# Mutating a minibinder against Right origin-binding protein

The starting design is a helical, 65-residue minibinder modelled against Right origin-binding protein from Gammaproteobacteria. It sits on the target through its third and fourth helices and the loop leading into the third. All the structures and binding effects here come from computation, and none has been measured.

Target: MPTSNGDCRRSTGGLSPGVLRNTLEYIDAHLSTPLTLADLAAQANLSEYHFARMFRQSAGLAPHQYVMQRRMDKAQQQVRYTTLPLTEIALNCGFSSASHFSNRFKAATGSTPSQLRTALAG

Starting binder: MTLREAALRYQQRHSNPSAEAALNLLEARGVPFSKLTFQELDEIADEAGEGAWDMFAELAEELDQ

Backbone model:
Amino acid sequence: MPTSNGDCRRSTGGLSPGVLRNTLEYIDAHLSTPLTLADLAAQANLSEYHFARMFRQSAGLAPHQYVMQRRMDKAQQQVRYTTLPLTEIALNCGFSSASHFSNRFKAATGSTPSQLRTALAG
Amino acid sequence: MTLREAALRYQQRHSNPSAEAALNLLEARGVPFSKLTFQELDEIADEAGEGAWDMFAELAEELDQ
Repeated sequence: MPTSNGDCRRSTGGLSPGVLRNTLEYIDAHLSTPLTLADLAAQANLSEYHFARMFRQSAGLAPHQYVMQRRMDKAQQQVRYTTLPLTEIALNCGFSSASHFSNRFKAATGSTPSQLRTALAG
Repeated sequence: MTLREAALRYQQRHSNPSAEAALNLLEARGVPFSKLTFQELDEIADEAGEGAWDMFAELAEELDQ
């Protein structure tokens, strides 16, 4: 990717540009799966403590916060641009229950998935 | 350091009403913090309160590896 080095933050006390890019791609590819801090650290070939610290320095968020943000971004896309059942969207975004998903979606975006769909259907 | 020690250090530095409940729920899981899934952490935060997310961020960086 020709622009990845320009956005790598020059590894200012954080992950190298290649490691960061691979980590972010891994997260996006595994949003529906049971991700752990240990999984991300192992993928990056770092200890868990070191990975968590370096990731936050590079990404500006702790790993769990970043993953949740990405899950909510994916959820908003699927709620807005598909007709998938909300239970299916919840699973696609790594949630085991639709009610928990709806609560988190509202906490993150200000409205439930159902409310957003109603507003869009206008 | 252990999960309890890290969480108690957090509580000494921060006023966080969710921290005690979150610690209790984390300990009840019986697995190392880094091996809890992010979904499980989210479920704990839902039960313990939104402030649990801030404690998890500190725990991730302070637990002994």

The binder's Ser34 and Phe38 form backbone hydrogen bonds with the target's Leu35 to Ala38 stretch. The rest of helix 3 runs toward the target's His100 and Arg104, while helix 4 passes its His64, Arg56 and Arg53. Mutations are always in the binder, and each trial is built on and compared with the current lead, initially the starting design.

## The Leu35 and His64 pocket and its surroundings

Trial 1 is Phe38Glu/Ala57Asp. Phe38, in helix 3, fills a pocket lined by the target's Leu35, Thr36, Leu37, Leu40, Pro63, His64 and Val67. Ala57, in helix 4, only grazes target Ala62, His64 and Gln65. The prediction is a far worse binder. No reliable pose emerges, though burying a carboxylate in a largely nonpolar pocket is a plausible cause.

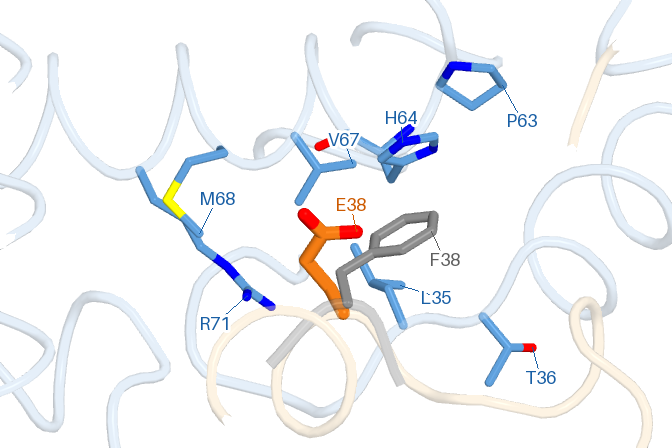
Phe38Glu among target Leu35, Pro63, His64 and Val67, with the old side chain gray, the new one orange and target residues blue. Here and below, any dashes link polar atoms that lie close in one sampled model; the description keeps to bonds found in a majority of the models.

Trial 2, Ala57Met/Gln65Arg, changes the same alanine and the binder's last residue, which rests against target Glu48. The pair is predicted to impair binding severely. Met57 skims target Leu37 and Ala52, Arg65 finds no lasting partner, and binder Ser34 loses its backbone bonds to target Leu37 and Ala38. The larger side chains may displace the binder.

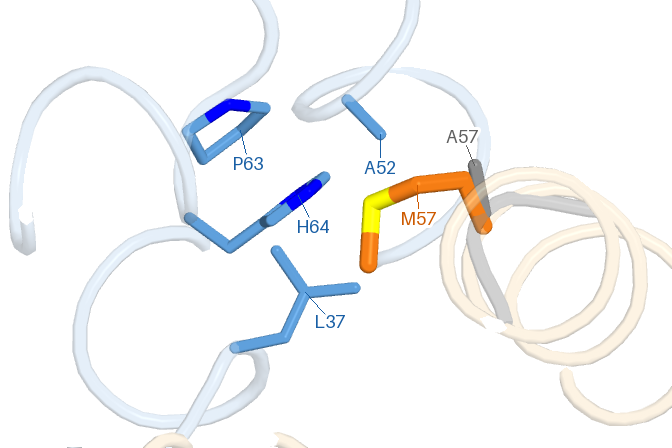
Ala57Met near target Leu37, Ala52 and His64, with the old binder laid onto the new pose.

Trial 3 is Gln39Thr/Trp53Asn. Gln39, in helix 3, touches target Phe95, while Trp53, in helix 4, lies against target His64, Met68 and Arg104. The prediction classes this as affinity-enhancing, and it becomes the current lead. Thr39 hydrogen-bonds to target Arg71 and the Gly94 backbone, and Asn53 adds hydrogen bonding to His64. Small polar groups may suit these polar partners, but neither mutation can be credited alone.

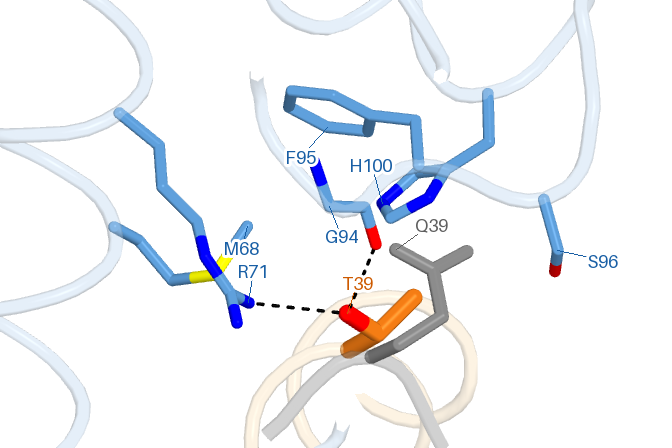
Gln39Thr beside target Arg71, Gly94 and Phe95.

Trial 4, Phe38Trp/Glu61Asp, changes the pocket residue and a helix 4 glutamate that touches target Ala52 and Arg53 and forms a salt bridge with Arg56. Predicted affinity is lower than the current lead's. Trp38 reaches the same pocket residues, while Asp61 keeps only the salt bridge. The bulkier ring may fit less comfortably, though the contact partners don't show it.

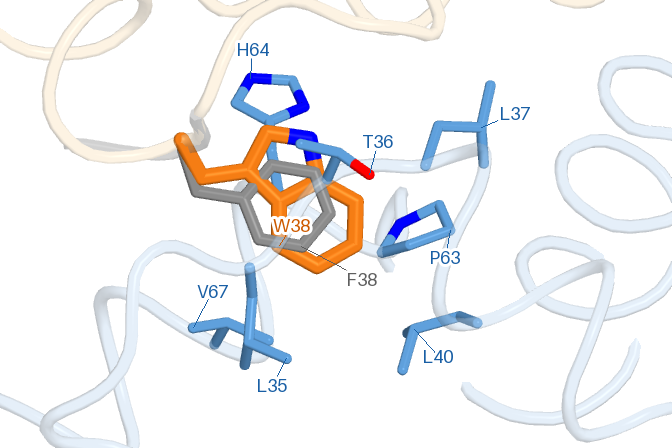
Phe38Trp among target Leu35, Leu37, Leu40, His64 and Val67.

Trial 5 is Glu43Asp/Ala57Leu/Glu58Asp. Glu43, in helix 3, touches target His100, and the other two lie loosely near target Arg56. The computed effect on binding is detrimental. Asp43 hydrogen-bonds to target Ser96 and His100, and Leu57 meets Arg56 and Ala62, but binder Glu61 loses target Ala52 and Arg53. Extra bulk at 57 may nudge helix 4 away.

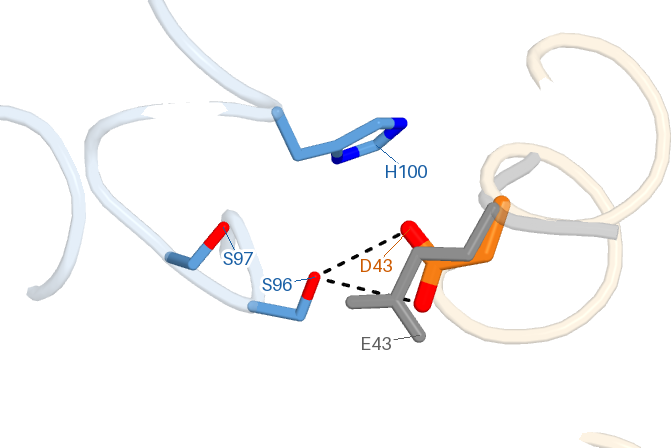
Glu43Asp beside target Ser96 and His100.

Trial 6, Phe38Ile/Asp54Glu/Glu61Asn, alters the pocket residue, a hydrogen-bond partner of target Gln65 and the salt bridge to target Arg56. The result is a much worse predicted binder. Ile38 misses target Leu37, Leu40 and Pro63, both polar links vanish, and binder Ser34 loses its backbone bonds. A short, branched side chain probably fills the pocket poorly, although the helix 4 losses could matter too.

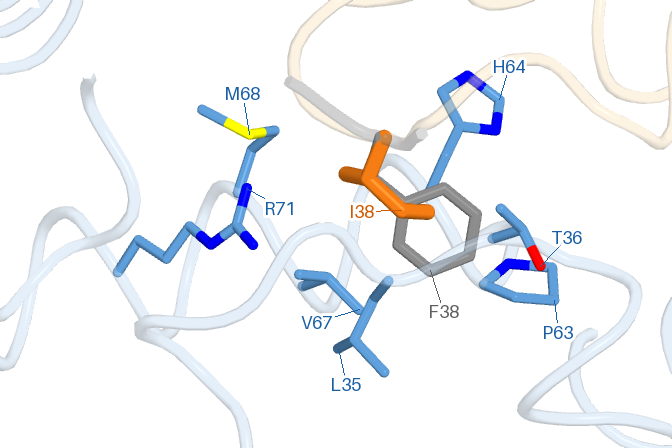
Phe38Ile near target Leu35, His64, Val67 and Met68.

## The binder's scaffold and the polar rim

Trial 7 is Gln11Met, at a helix 1 position with no lasting target contact. It is predicted to improve binding and joins the current lead. Met11 also stays off the target, while binder Phe56 regains contact with target His64 and Asn53 loses its backbone bond there. The contacts don't explain the gain, which may be indirect.

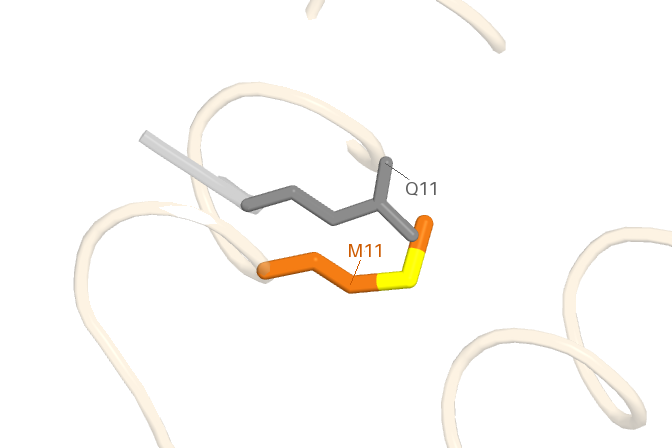
Gln11Met, with no target residue close enough to draw.

Trial 8 is Phe38Leu/Phe56Ile/Glu58Met. Besides the pocket residue, it replaces a ring touching target His64 and an acid now paired with target Arg56. The variant is predicted to be strongly affinity-reducing. Leu38 and Ile56 keep the old partners, but the salt bridge goes, as does binder Ser34's backbone bond to target Leu37. Smaller side chains may touch the same residues while filling the space less well.

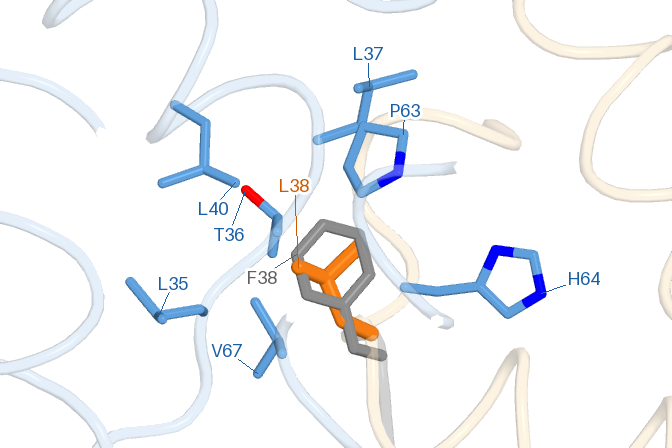
Phe38Leu among target Leu35, Leu37, Leu40, Pro63 and Val67.

Trial 9 is Thr39Gln/Glu43Arg/Glu50Asp. Thr39 bonds to target Arg71 and Gly94, Glu43 to target Ser96, and Glu50, in a loop, pairs with target Arg104. Modelled affinity is similar to the current lead's, so the lead stays. Gln39 returns to target Phe95, Arg43 touches His100, and Asp50 keeps the salt bridge. The lost hydrogen bonds seem dispensable in this combination.

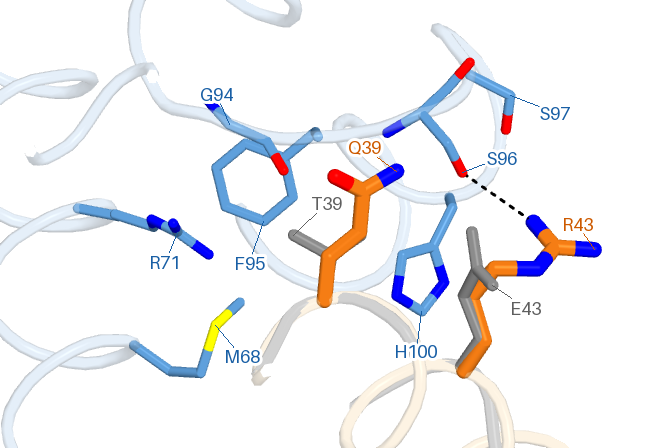
Thr39Gln and Glu43Arg near target Arg71, Gly94, Phe95, Ser96 and His100.

Trial 10, Gly51Ser, changes a helix 4 residue that has no regular target partner. Its predicted effect is neutral, and it is not kept. Ser51 gains no partner either, so the position seems simply to have room for a small side chain.

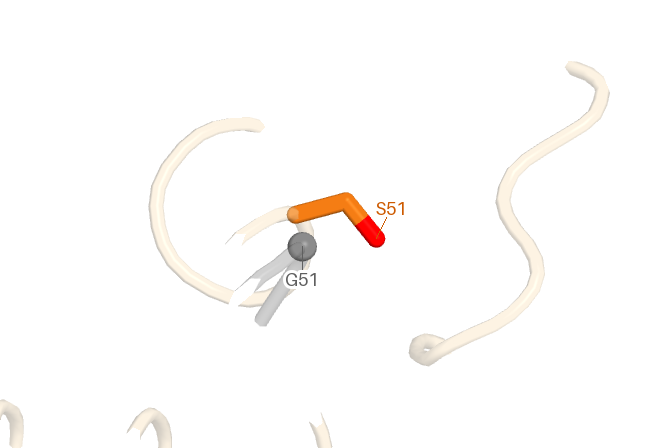
Gly51Ser, with no target residue within drawing range.

Trial 11 is Lys35Glu/Glu43Asn/Ala57Asp. Lys35, in the loop, touches target Ala38, Glu43 contacts target Ser96 and His100, and Ala57 grazes the surface around Ala62. This gives a worse predicted binder. Glu35 loses Ala38, Asn43 bonds to Ser96 and His100, and Asp57 bonds to target Gln65, but the neighbouring binder Glu58 loses its salt bridge to Arg56. Either loss might outweigh the new bonds.

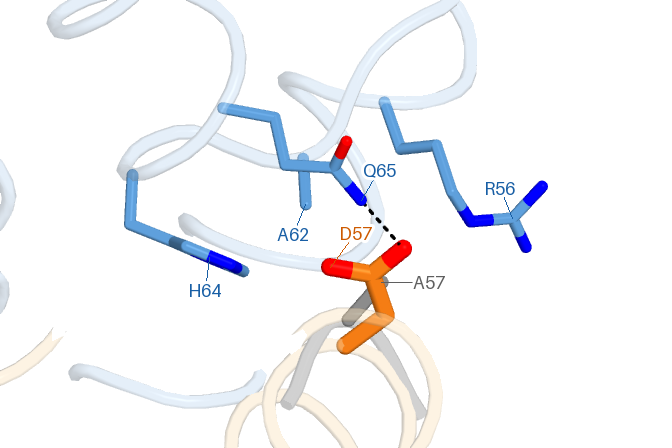
Ala57Asp near target Arg56, Ala62, His64 and Gln65.

## The His100 and Arg104 patch

Trial 12 is Ala7Gly/Asp46Met/Glu58Asp. Ala7, in helix 1, is off the interface, Asp46, in helix 3, touches target His100, and Glu58 pairs with target Arg56. The set is predicted to improve binding and becomes the current lead. Met46 extends across His100, Asn103 and Arg104, Asp58 keeps the salt bridge, and binder Phe33 and Ser34 pick up target Tyr49. Broader coverage may help, but no mutation is isolated.

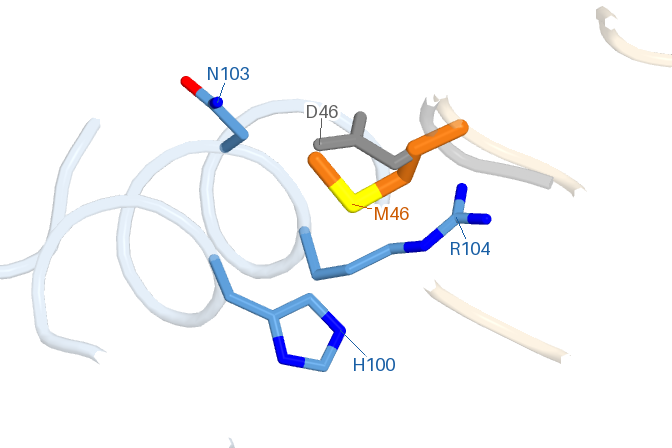
Asp46Met against target His100, Asn103 and Arg104.

Trial 13 is Lys35Leu/Asp42Gln/Phe56Ile. Lys35 and Phe56 touch target Ala38 and His64, respectively. Asp42, in helix 3, touches target Met68, hydrogen-bonds to His100 and forms a salt bridge with Arg104. The predicted class is affinity-reducing. Leu35 makes only glancing contact, Ile56 retains His64, and Gln42 keeps only Met68. Removing the charge that faces Arg104 is a likely contributor.

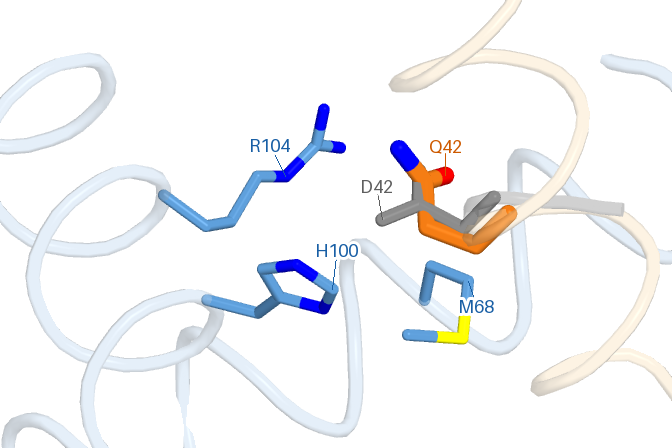
Asp42Gln near target Met68, His100 and Arg104.

Trial 14, Phe38Asp/Asp42Phe, swaps the pocket ring with the acid facing target Arg104. Predicted affinity falls far below the current lead's. Asp38 pairs with target Arg71 but leaves much of the pocket, and Phe42 spreads over target His64, Gln65, Met68 and Arg104 without the old polar bonds. The composition is unchanged, but each side chain now appears mismatched to its site.

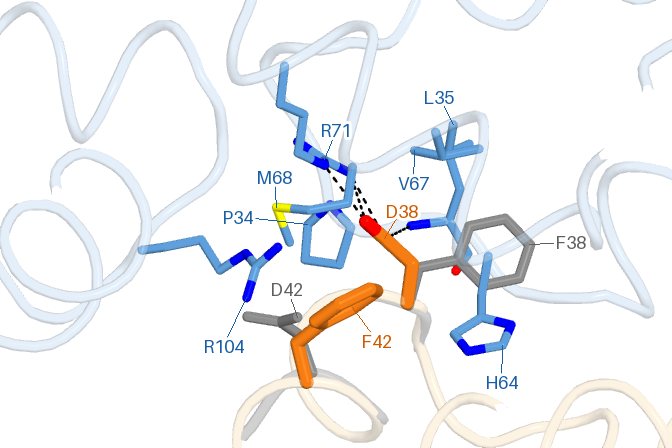
Phe38Asp and Asp42Phe near target Leu35, Val67, Met68, Arg71 and Arg104.

## The edges of helices 3 and 4

Trial 15 is Asp64Glu. This helix 4 acid touches target Tyr49, bonds to the His50 backbone and pairs with Arg53. The computed effect is neutral, and Asp64 stays. Glu64 keeps the same partners and the salt bridge, suggesting that either length works.

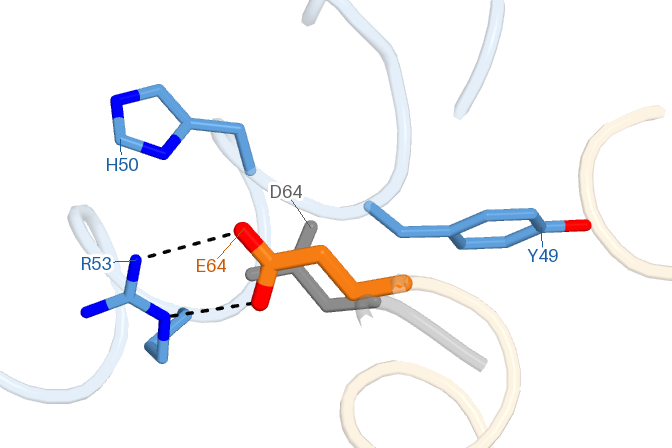
Asp64Glu beside target Tyr49, His50 and Arg53.

Trial 16, Glu43Val, removes the acid that bonds to target Ser96 and touches His100. No change in binding is predicted, so the current lead stands. Val43 keeps only the His100 contact, implying that the Ser96 bond adds little.

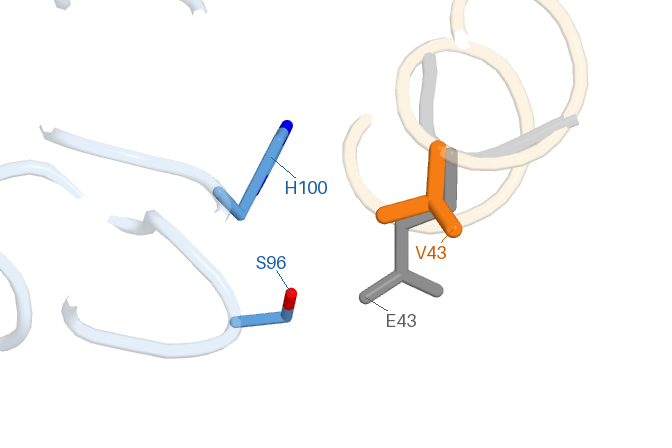
Glu43Val near target Ser96 and His100.

Trial 17, Met46Gln, replaces the side chain spanning target His100, Asn103 and Arg104. It is expected to make no difference to binding and is not adopted. Gln46 touches only Asn103, so methionine's wider reach is unlikely to explain trial 12 by itself.

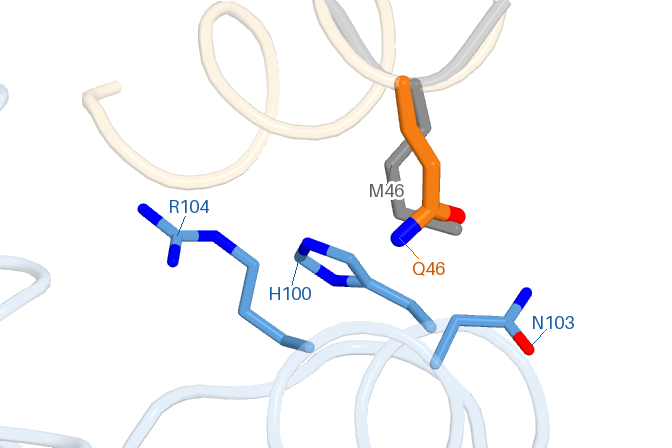
Met46Gln near target His100, Asn103 and Arg104.

Trial 18 is Leu36Ile/Glu61Asp. Leu36, in the loop, skims target Leu35 to Leu37, while Glu61 touches target Arg53 and pairs with Arg56. The pair is predicted to be affinity-neutral, leaving the current lead in place. Ile36 remains peripheral and Asp61 loses the salt bridge, perhaps cheaply because binder Asp58 also serves Arg56. That points toward Trp38 as the cost in trial 4, although the backgrounds differ.

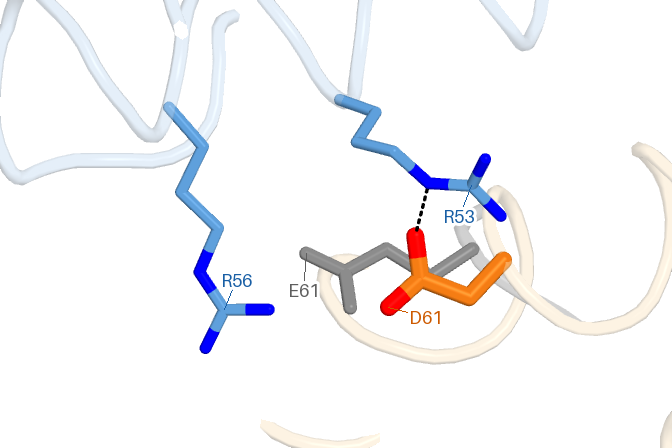
Glu61Asp near target Arg53 and Arg56.

Trial 19, Phe38Lys/Asp58Ser/Glu61Asp, changes the pocket residue and both acids paired with target Arg56. Expected affinity is far lower than the current lead's. The variant settles into no dependable pose, so its contacts are unknown. A charge in the pocket and weaker pairing with Arg56 could both contribute.

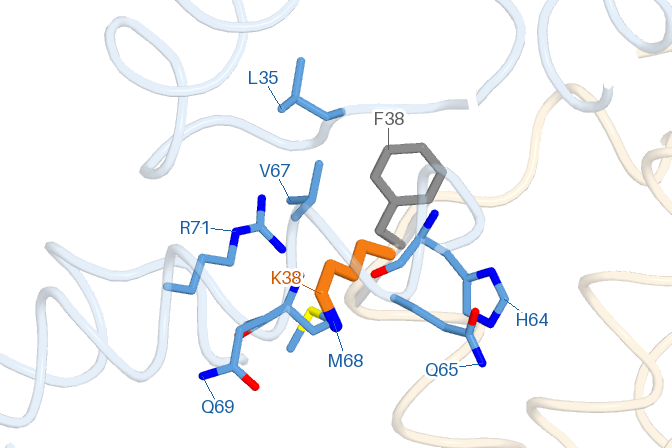
Phe38Lys near target Leu35, His64, Val67 and Arg71, with the variant laid onto the earlier design's pose.

## The interface as a whole

The best design comes from trial 12 and carries Ala7Gly/Gln11Met/Gln39Thr/Asp46Met/Trp53Asn/Glu58Asp. It is predicted to bind far better than the starting design, with a confidently modelled interface.

Final binder: MTLREAGLRYMQRHSNPSAEAALNLLEARGVPFSKLTFTELDEIAMEAGEGANDMFADLAEELDQ

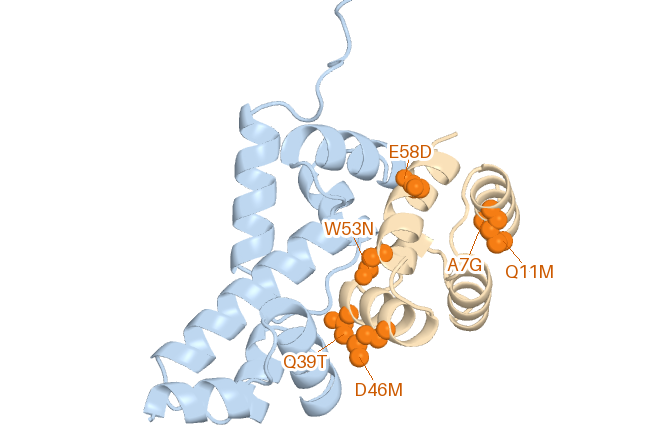
The final complex, with the target pale blue, the binder pale orange and side chains that differ from the start as orange spheres.

Above all, the predictions favor phenylalanine at binder position 38, in the pocket around target Leu35, Leu40, Pro63 and Val67. Every variant replacing it fares worse, whether the replacement is aliphatic, larger or charged, although each carries other mutations too. The predictions also favor intact backbone bonds from binder Ser34 to target Leu37 and Ala38.

Around that core, they favor aspartate at binder position 42, facing target His100 and Arg104, and an acid at 58 for target Arg56, with acids at 61 and 64 near Arg53. Small polar residues at 39 and 53 do well as a pair. Binder positions 43, 46 and 51 tolerate some change, and the benefit of Met11 remains unexplained.

The changes to avoid are a charge in the pocket and the loss of the acid at 42. With less certainty, the predictions also argue against enlarging the binder's Ala57 or replacing its Lys35 or Phe56.